An antibody Fv against a DUF695 domain-containing protein

The starting design is an antibody Fv that sits across several loops of a DUF695 domain-containing protein from Nocardioidaceae, also reaching a helix and nearby strands. All structures and binding effects described here are computed, and none is measured.

Target: MTSLPPVHTQSDLLAVWRQLMEPLGFGGSSVWMLRIQPDRAVVPQVVEIAEVEGPPEPDLTESFAEVLRLLDQDDPGHAYAFLRSRPGTGTADHTDRAWAAFLYDAGRVAGVGVEVVHLATDADVVPLPLDEIGLGRTA

Starting design: VH: QVQLQESGPGLVKPSETLSLTCAVSGYLISFLRFVGWIRQPPGKGLEWIGSIFEDGSTKYNPSLKSRVTISVDTSKNQFSLKLSSVTAADTAVYYCAGAKPPMHALLNWGQGTLVTVSS VL: QSVLTQPPSVSAAPGQKVTISCSGSSSTMGNDYVSWYQQLPGTAPKLLIYDAKIRPSGIPDRFSGSKSGTSATLGITGLQTGDEADYYCGTLDSSDLYVFGGGTKLEIK

The two are predicted to dock like this:
Amino acid sequence: MTSLPPVHTQSDLLAVWRQLMEPLGFGGSSVWMLRIQPDRAVVPQVVEIAEVEGPPEPDLTESFAEVLRLLDQDDPGHAYAFLRSRPGTGTADHTDRAWAAFLYDAGRVAGVGVEVVHLATDADVVPLPLDEIGLGRTA
Amino acid sequence: QVQLQESGPGLVKPSETLSLTCAVSGYLISFLRFVGWIRQPPGKGLEWIGSIFEDGSTKYNPSLKSRVTISVDTSKNQFSLKLSSVTAADTAVYYCAGAKPPMHALLNWGQGTLVTVSS
Amino acid sequence: QSVLTQPPSVSAAPGQKVTISCSGSSSTMGNDYVSWYQQLPGTAPKLLIYDAKIRPSGIPDRFSGSKSGTSATLGITGLQTGDEADYYCGTLDSSDLYVFGGGTKLEIK
């Protein structure tokens, strides 16, 4: 294999994240970023934001959105895929959902496409879709 | 499944260059933190030869540095070792290995290939 | 020459436990990148423990790691005859040079 398969579906993206993150077993918490070209090829670079143990600070959304805008200016039409990794075998918790919500929100503010966010724990790699992270309160 | 496989001649004459290639499958080499070569003379311990990092920088064992070149070919998903001016002391099993994020440890190893330096 | 020091051998009976030490310096052990490798006879090394104490999935929990200062320890409990192997510590030092310990032969008697 000399390249990753293109990412057309959430299932494709999950397979990419499993390939990158397995074997599981984490000593700390990170957020990972991949970029996907307009033709759906995965850019062969992964970026790690390490040491993100607690939930995101409320005022980081604009700062992170500005980073995404700058990336989009350099390579227009890319989509952004994020994964949170952390220790423990439990299902998504408040902090996991807070990170996913933050990443979706930063993408919205930046005007870039954010793929389904994923979570890697010591037990599994799972999606955290926007409609499952608690943003559907009141209409 | 990530797999690494060494290939190259098993017999090399003294004073010549030992040349090995490691083919990586199941994972893109550009996602590894670093890849490198380790050798083990018969009955002895592991000796790190050198590594090449994702940014293209190389680090070599100081005792071998003047004779070692490690390079990557991302289009073939391969990396290589050249060790020049070999002697019988370079007879060893040669392993390729890689460090996969988030680790700084050598998670993925080839099966090893014996290289004998003999006339 | 290795700058990580391990005992050359240890031995114990099946079902018992052993520890294997790995001693370094501030340049080799100043971070927590120390790892442990098992090498069964005739095979490539296999990663057991990374970042001093983390087991990748698939490694049994009877293998454990710890580090204090410039010394790291691999613990193996419930020893089985299949654990008879050479064990190496290794680390990425402060200059991004990789360093292995001299290895420890574990004999099961």

Numbering is sequential along each chain and follows no antibody scheme. Binder residues are marked VH or VL, and unmarked residues belong to the target.

In CDR-H1, VH Y27 rests against helix residues Q19 and L20, VH L28 lies along the target's N-terminus, VH F31 nestles among L4, L20, L34 and P44 to V46, and VH R33 forms a salt bridge with E48. In CDR-H3, VH K100 hydrogen-bonds to the backbone of L20 and E22, while VH P101 and VH P102 meet W32. VL covers the loop from P23 to G27. Each step edits the best design so far, called the template.

Step 1, VH F31S/P102H, is superior by the score and becomes the template. The serine gives up the phenyl ring's broad packing for a hydrogen bond to the P44 backbone. The histidine keeps proline's contacts with F26 and W32, adds packing against M21, and hydrogen-bonds to the backbone of M21 and P23. A ring that both packs and bonds plausibly suits this mix of aromatic side chains and accessible backbone, though the step cannot divide the credit between its edits.

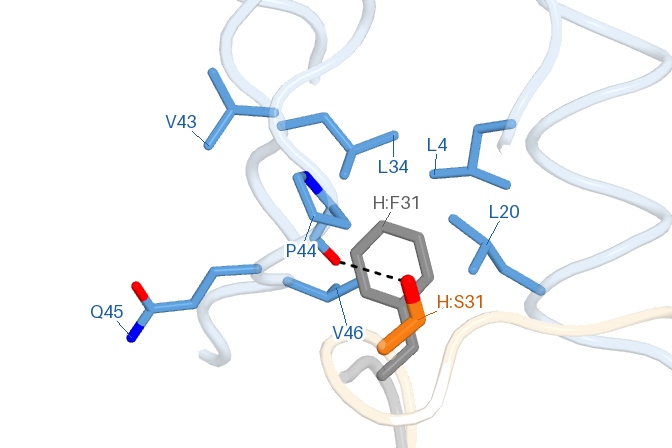
VH F31S among L4, L20, L34 and P44, with the old side chain gray, the new one orange and target residues blue. Throughout, dashed lines are the polar contacts of just the one model drawn; the description keeps to bonds found in a majority of the models.

In step 2, VL Y50W/P56E is predicted to be tolerated, with no real gain, and the template stays. Tryptophan leans on G25 but lacks the hydroxyl that can bond to its backbone, and glutamate only grazes P23, where proline packed. These contacts appear dispensable, unless the edits offset each other.

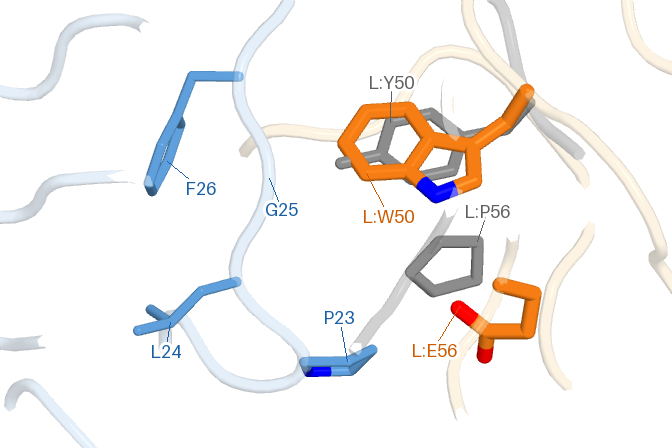
VL Y50W/P56E beside the loop from P23 to F26.

Step 3 makes VL S57D, which the model finds about as likely to bind as the template; it is not kept. Serine's hydrogen bonds to the L24 backbone give way to a faint contact with P23, suggesting that those bonds contribute little.

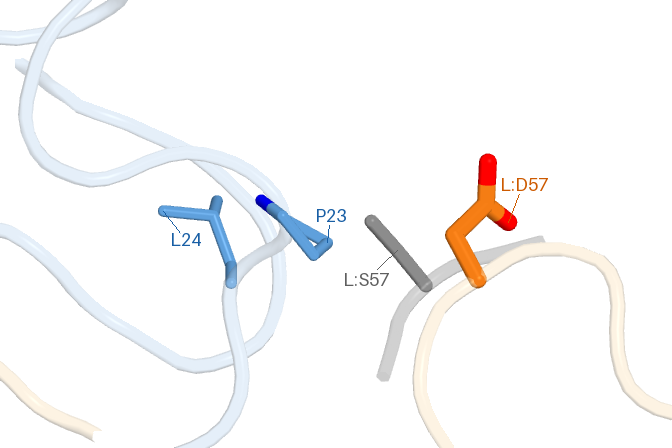
VL S57D near P23 and L24.

VH H102S, step 4, is predicted to be severely damaging. The variant has no reliable placement on the target, so its contacts cannot be read. Serine is probably too short to reproduce histidine's packing against M21, F26 and W32 or its backbone bonds. This single edit shows how much the template depends on the histidine.

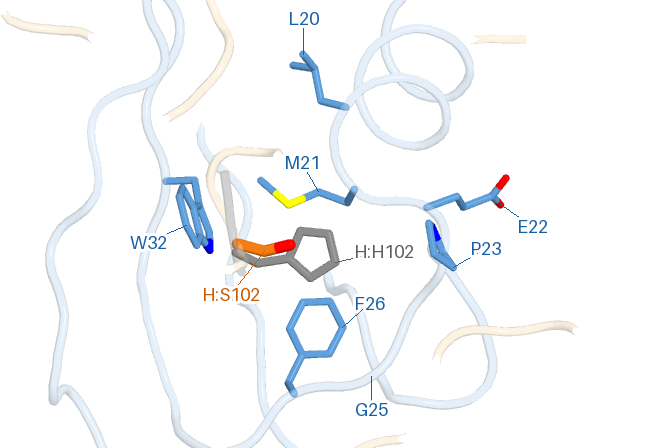
VH H102S laid onto the template's pose, with M21, P23, F26 and W32.

With VH G26N and VL R55F, step 5 is inferior by the score. Glycine's backbone hydrogen bond to Q19 disappears, and asparagine merely brushes T2 and Q19. Phenylalanine engages L24 as little as arginine did, while nearby VL S57 loses its bonds to L24. Either edit could be responsible.

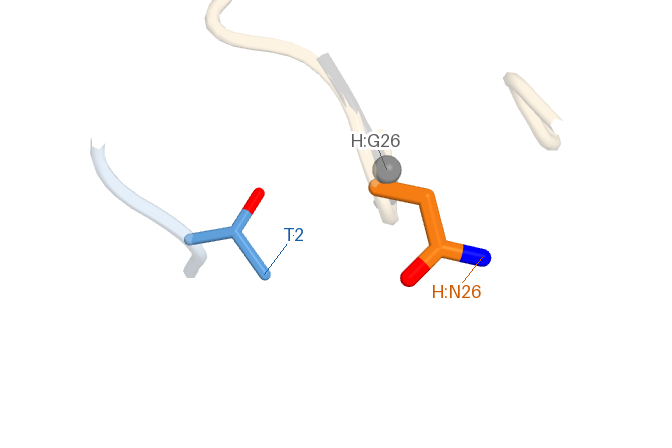
VH G26N next to T2.

Step 6 introduces VH Y27E, and the design is less likely to bind, by the model. Tyrosine packs against Q19 and L20 and hydrogen-bonds to the L20 backbone, whereas glutamate hardly reaches either residue. A carboxylate seems a poor substitute for a ring lying over leucine.

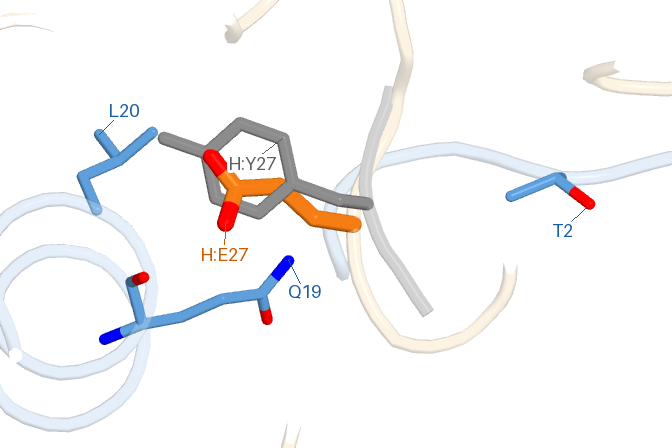
VH Y27E with T2, Q19 and L20.

At the same position, VH Y27R in step 7 is far inferior by the score. The model settles on no dependable pose. Since either charge does harm, the likely need is for tyrosine's flat surface and hydrogen bond.

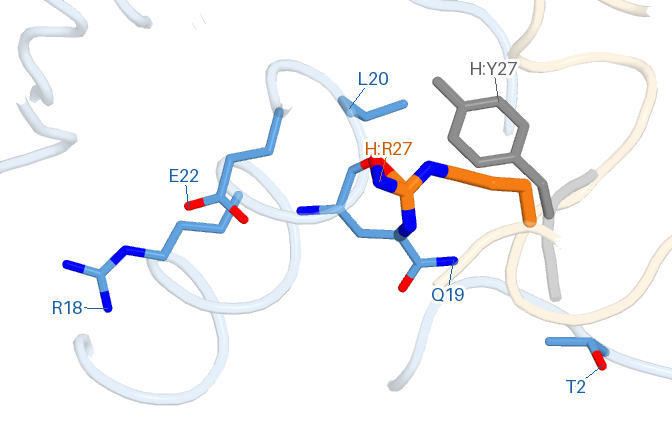
VH Y27R near R18, Q19, L20 and E22.

Step 8, VH S31P/R33T, leaves the design much less likely to bind, by the model. The edits replace the serine bonded to P44 and the arginine paired with E48, and no trustworthy complex emerges. Proline cannot donate a hydrogen bond and may distort the loop, while threonine cannot form a salt bridge. Their effects are not separated here.

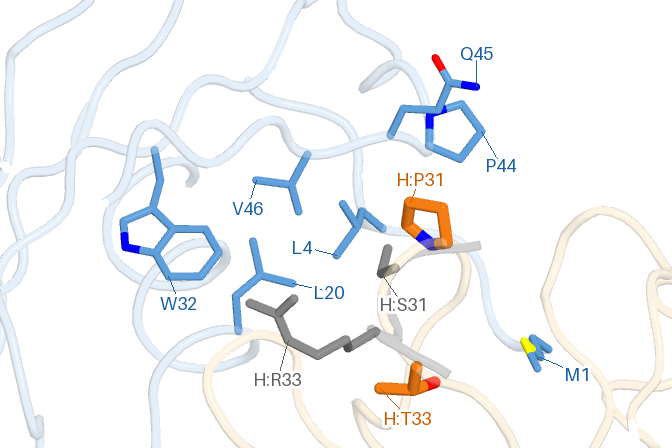
VH S31P/R33T with L20, W32 and P44 to V46.

The prediction for step 9, VH P101K, is severe damage. Proline sits against W32 in the template, but the lysine variant cannot be placed with confidence. A long, charged chain presumably sacrifices both the compact fit to tryptophan and the loop's rigidity beside VH H102.

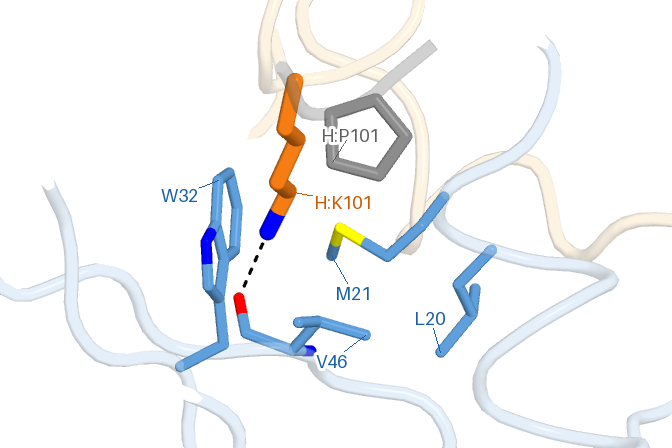
VH P101K among L20, M21, W32 and V46.

In step 10, VH S31K is far inferior to the template by the score. Serine bonds to the P44 backbone, whereas with lysine the whole pose is uncertain. The site is lined by L4, L20 and L34, so burying a charge there is probably costly.

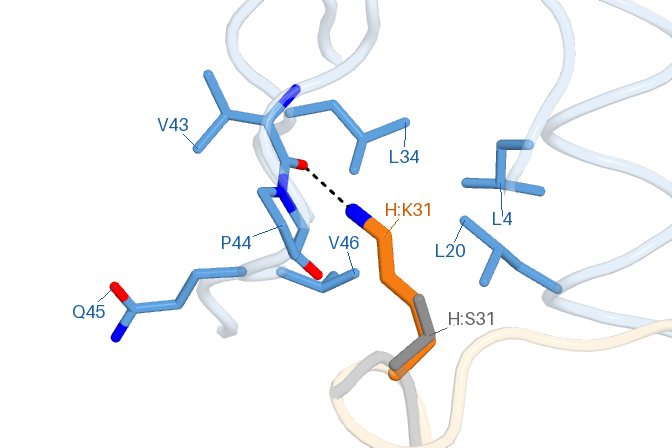
VH S31K with L4, L20, L34 and P44.

VH L28Y/S30T, step 11, is predicted to be damaging. Tyrosine retains leucine's contacts with T2, L4 and P44 but loses S3, and threonine hydrogen-bonds to the P44 backbone where serine only packed. These modest shifts do not clearly explain the decline, and the added hydrogen bond does not prevent it.

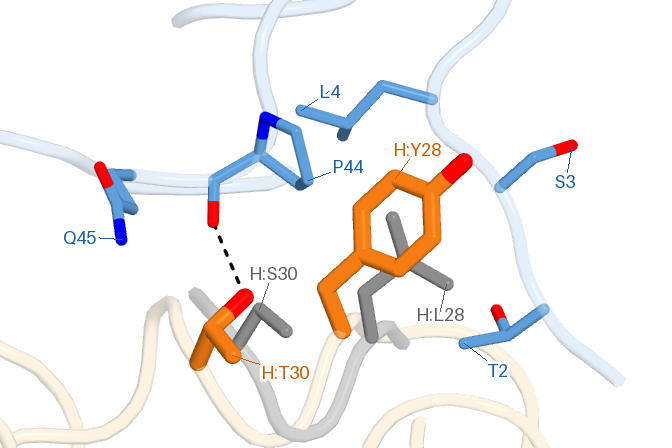
VH L28Y/S30T beside T2, S3, L4 and P44.

Step 12 brings VH E54N in CDR-H2, which is more likely to bind, by the model, and becomes the template. Glutamate has no lasting target contact, asparagine only skims V46, and VL S57 loses its bonds to L24. The contacts offer little explanation, though removing a negative charge may help on a target face that carries E48.

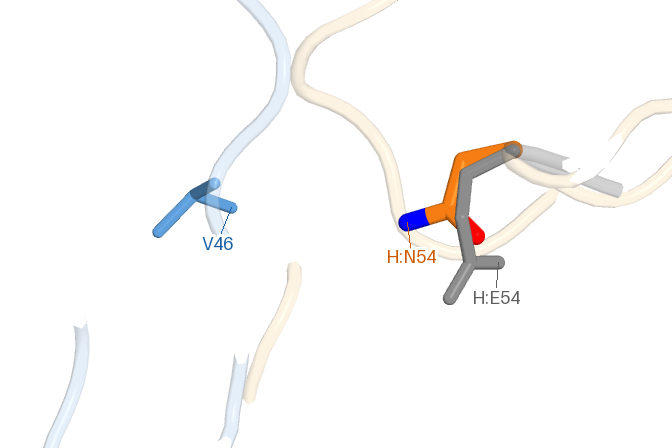
VH E54N near V46.

By the score, VH L28Q in step 13 is level with the template, and it is not carried forward. Leucine spans M1 to L4 and P44, while glutamine keeps only S3 and P44. Hydrogen bonds gained from VH S30 to Q45 and from VL S57 to L24 may compensate, or the lost packing may matter little.

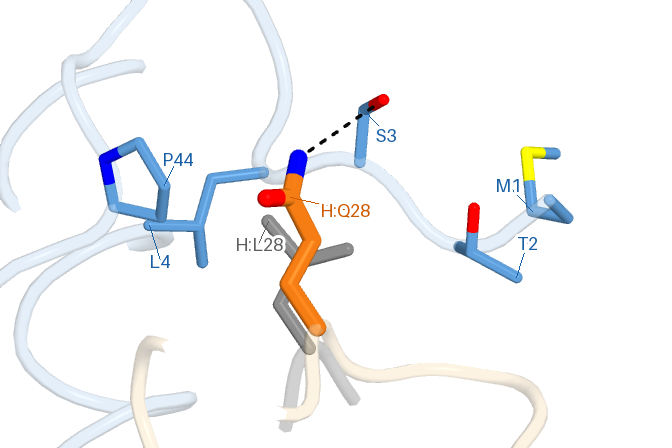
VH L28Q alongside M1 to L4 and P44.

Step 14, VL I54V, is predicted to be advantageous and joins the template. The smaller side chain in CDR-L2 stays against G25 and F26 but lets go of G27, and VL S57 regains its bonds to L24. Trimming a carbon may let the loops settle together more easily. The restored bonds are a doubtful explanation alone, having come and gone without a consistent effect.

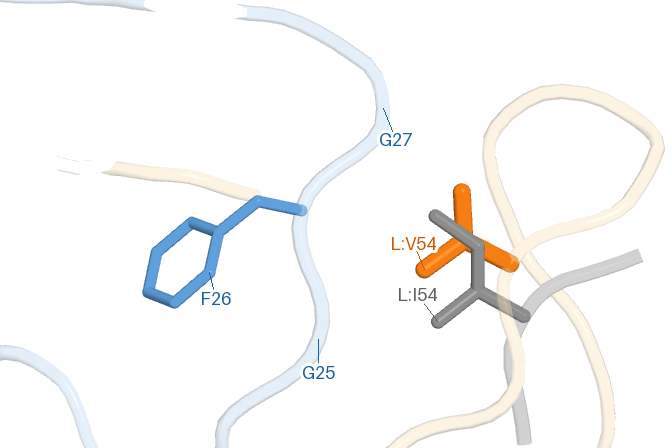
VL I54V against G25, F26 and G27.

In step 15, VH L106A with VL P56Y is superior by the score, and both edits are kept. Neither leucine nor alanine at VH 106 holds a contact with the target, and tyrosine rests on P23 as proline did. Elsewhere, VH N54 now meets Q45, VL Y50 packs against G25, and VH H104 hydrogen-bonds to E48. The VH R33 salt bridge is lost, as are the contacts of VH Y27 and VH K100 with Q19. The gain may reflect this wider resettling, which cannot be assigned to either edit.

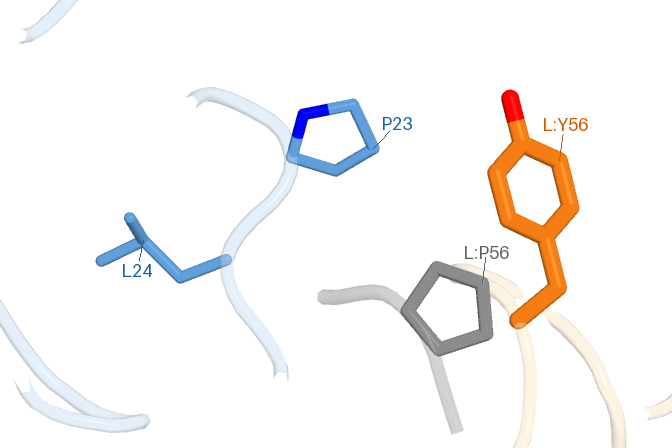
VL P56Y beside P23 and L24.

VH S31H makes the design of step 16 far less likely to bind, by the model. Histidine preserves the bond to the P44 backbone and adds packing with L4, L20 and P44, but VH L28 and VH S30 both lose contact with P44. The polar ring may suit this nonpolar site poorly and lift its neighbours away.

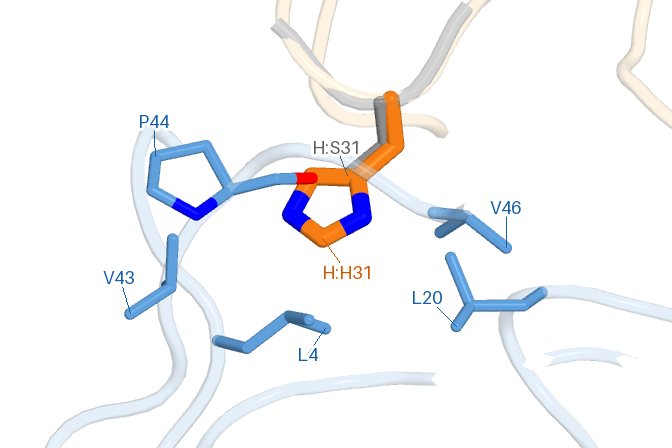
VH S31H among L4, L20, P44 and V46.

Step 17 combines VH S31R/P101K and is predicted to be severely damaging. No reliable pose remains once the serine on P44 and the proline on W32 and V46 are replaced. VH P101K was already very harmful alone, so the arginine's share is unknown.

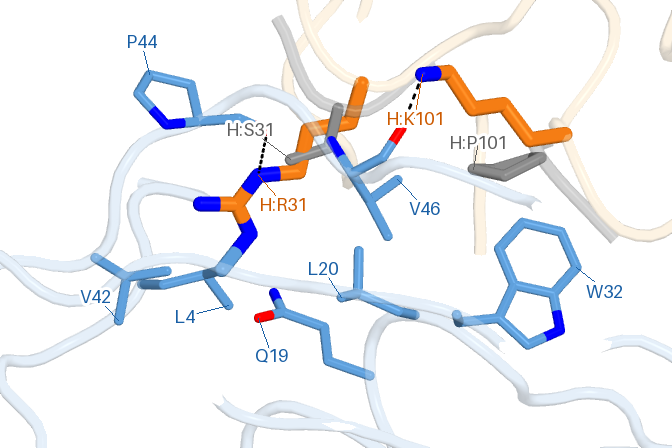
VH S31R/P101K with L4, L20, W32, P44 and V46.

The best design overall is the template from step 15, far superior to the start by the score and with a confidently predicted interface. It carries VH F31S/E54N/P102H/L106A and VL I54V/P56Y.

Final design: VH: QVQLQESGPGLVKPSETLSLTCAVSGYLISSLRFVGWIRQPPGKGLEWIGSIFNDGSTKYNPSLKSRVTISVDTSKNQFSLKLSSVTAADTAVYYCAGAKPHMHAALNWGQGTLVTVSS VL: QSVLTQPPSVSAAPGQKVTISCSGSSSTMGNDYVSWYQQLPGTAPKLLIYDAKVRYSGIPDRFSGSKSGTSATLGITGLQTGDEADYYCGTLDSSDLYVFGGGTKLEIK

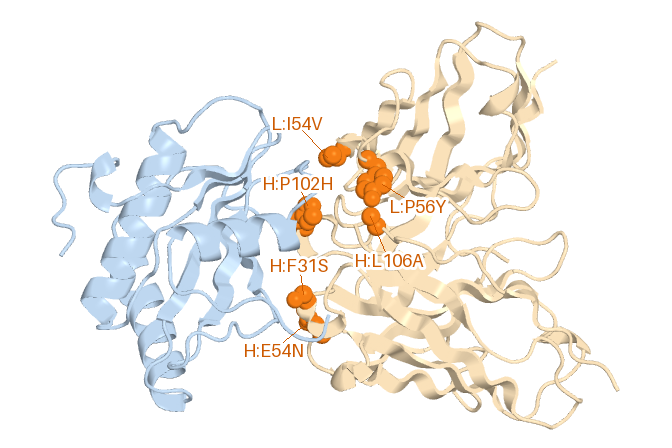
The whole final complex, with the target pale blue, the binder pale orange and side chains that differ from the start as orange spheres.

The predictions favor an interface carried by CDR-H3 and CDR-H1. They call for histidine at VH 102, packing against M21, F26 and W32 while bonding to backbone, and a compact proline at VH 101 against W32 and V46. They also favor tyrosine at VH 27 over L20 and a small hydrogen-bonding serine at VH 31 beside P44.

Around this core, the model prefers neutral asparagine to glutamate at VH 54, valine to isoleucine at VL 54, and alanine at VH 106 paired with tyrosine at VL 56. VL 50, VL 56 and VL 57 tolerate the changes tried, and VH 28 accepts glutamine. The main things to avoid are charged side chains at VH 27, lysine at VH 31 or VH 101, histidine at VH 31, and shrinking VH H102 to serine.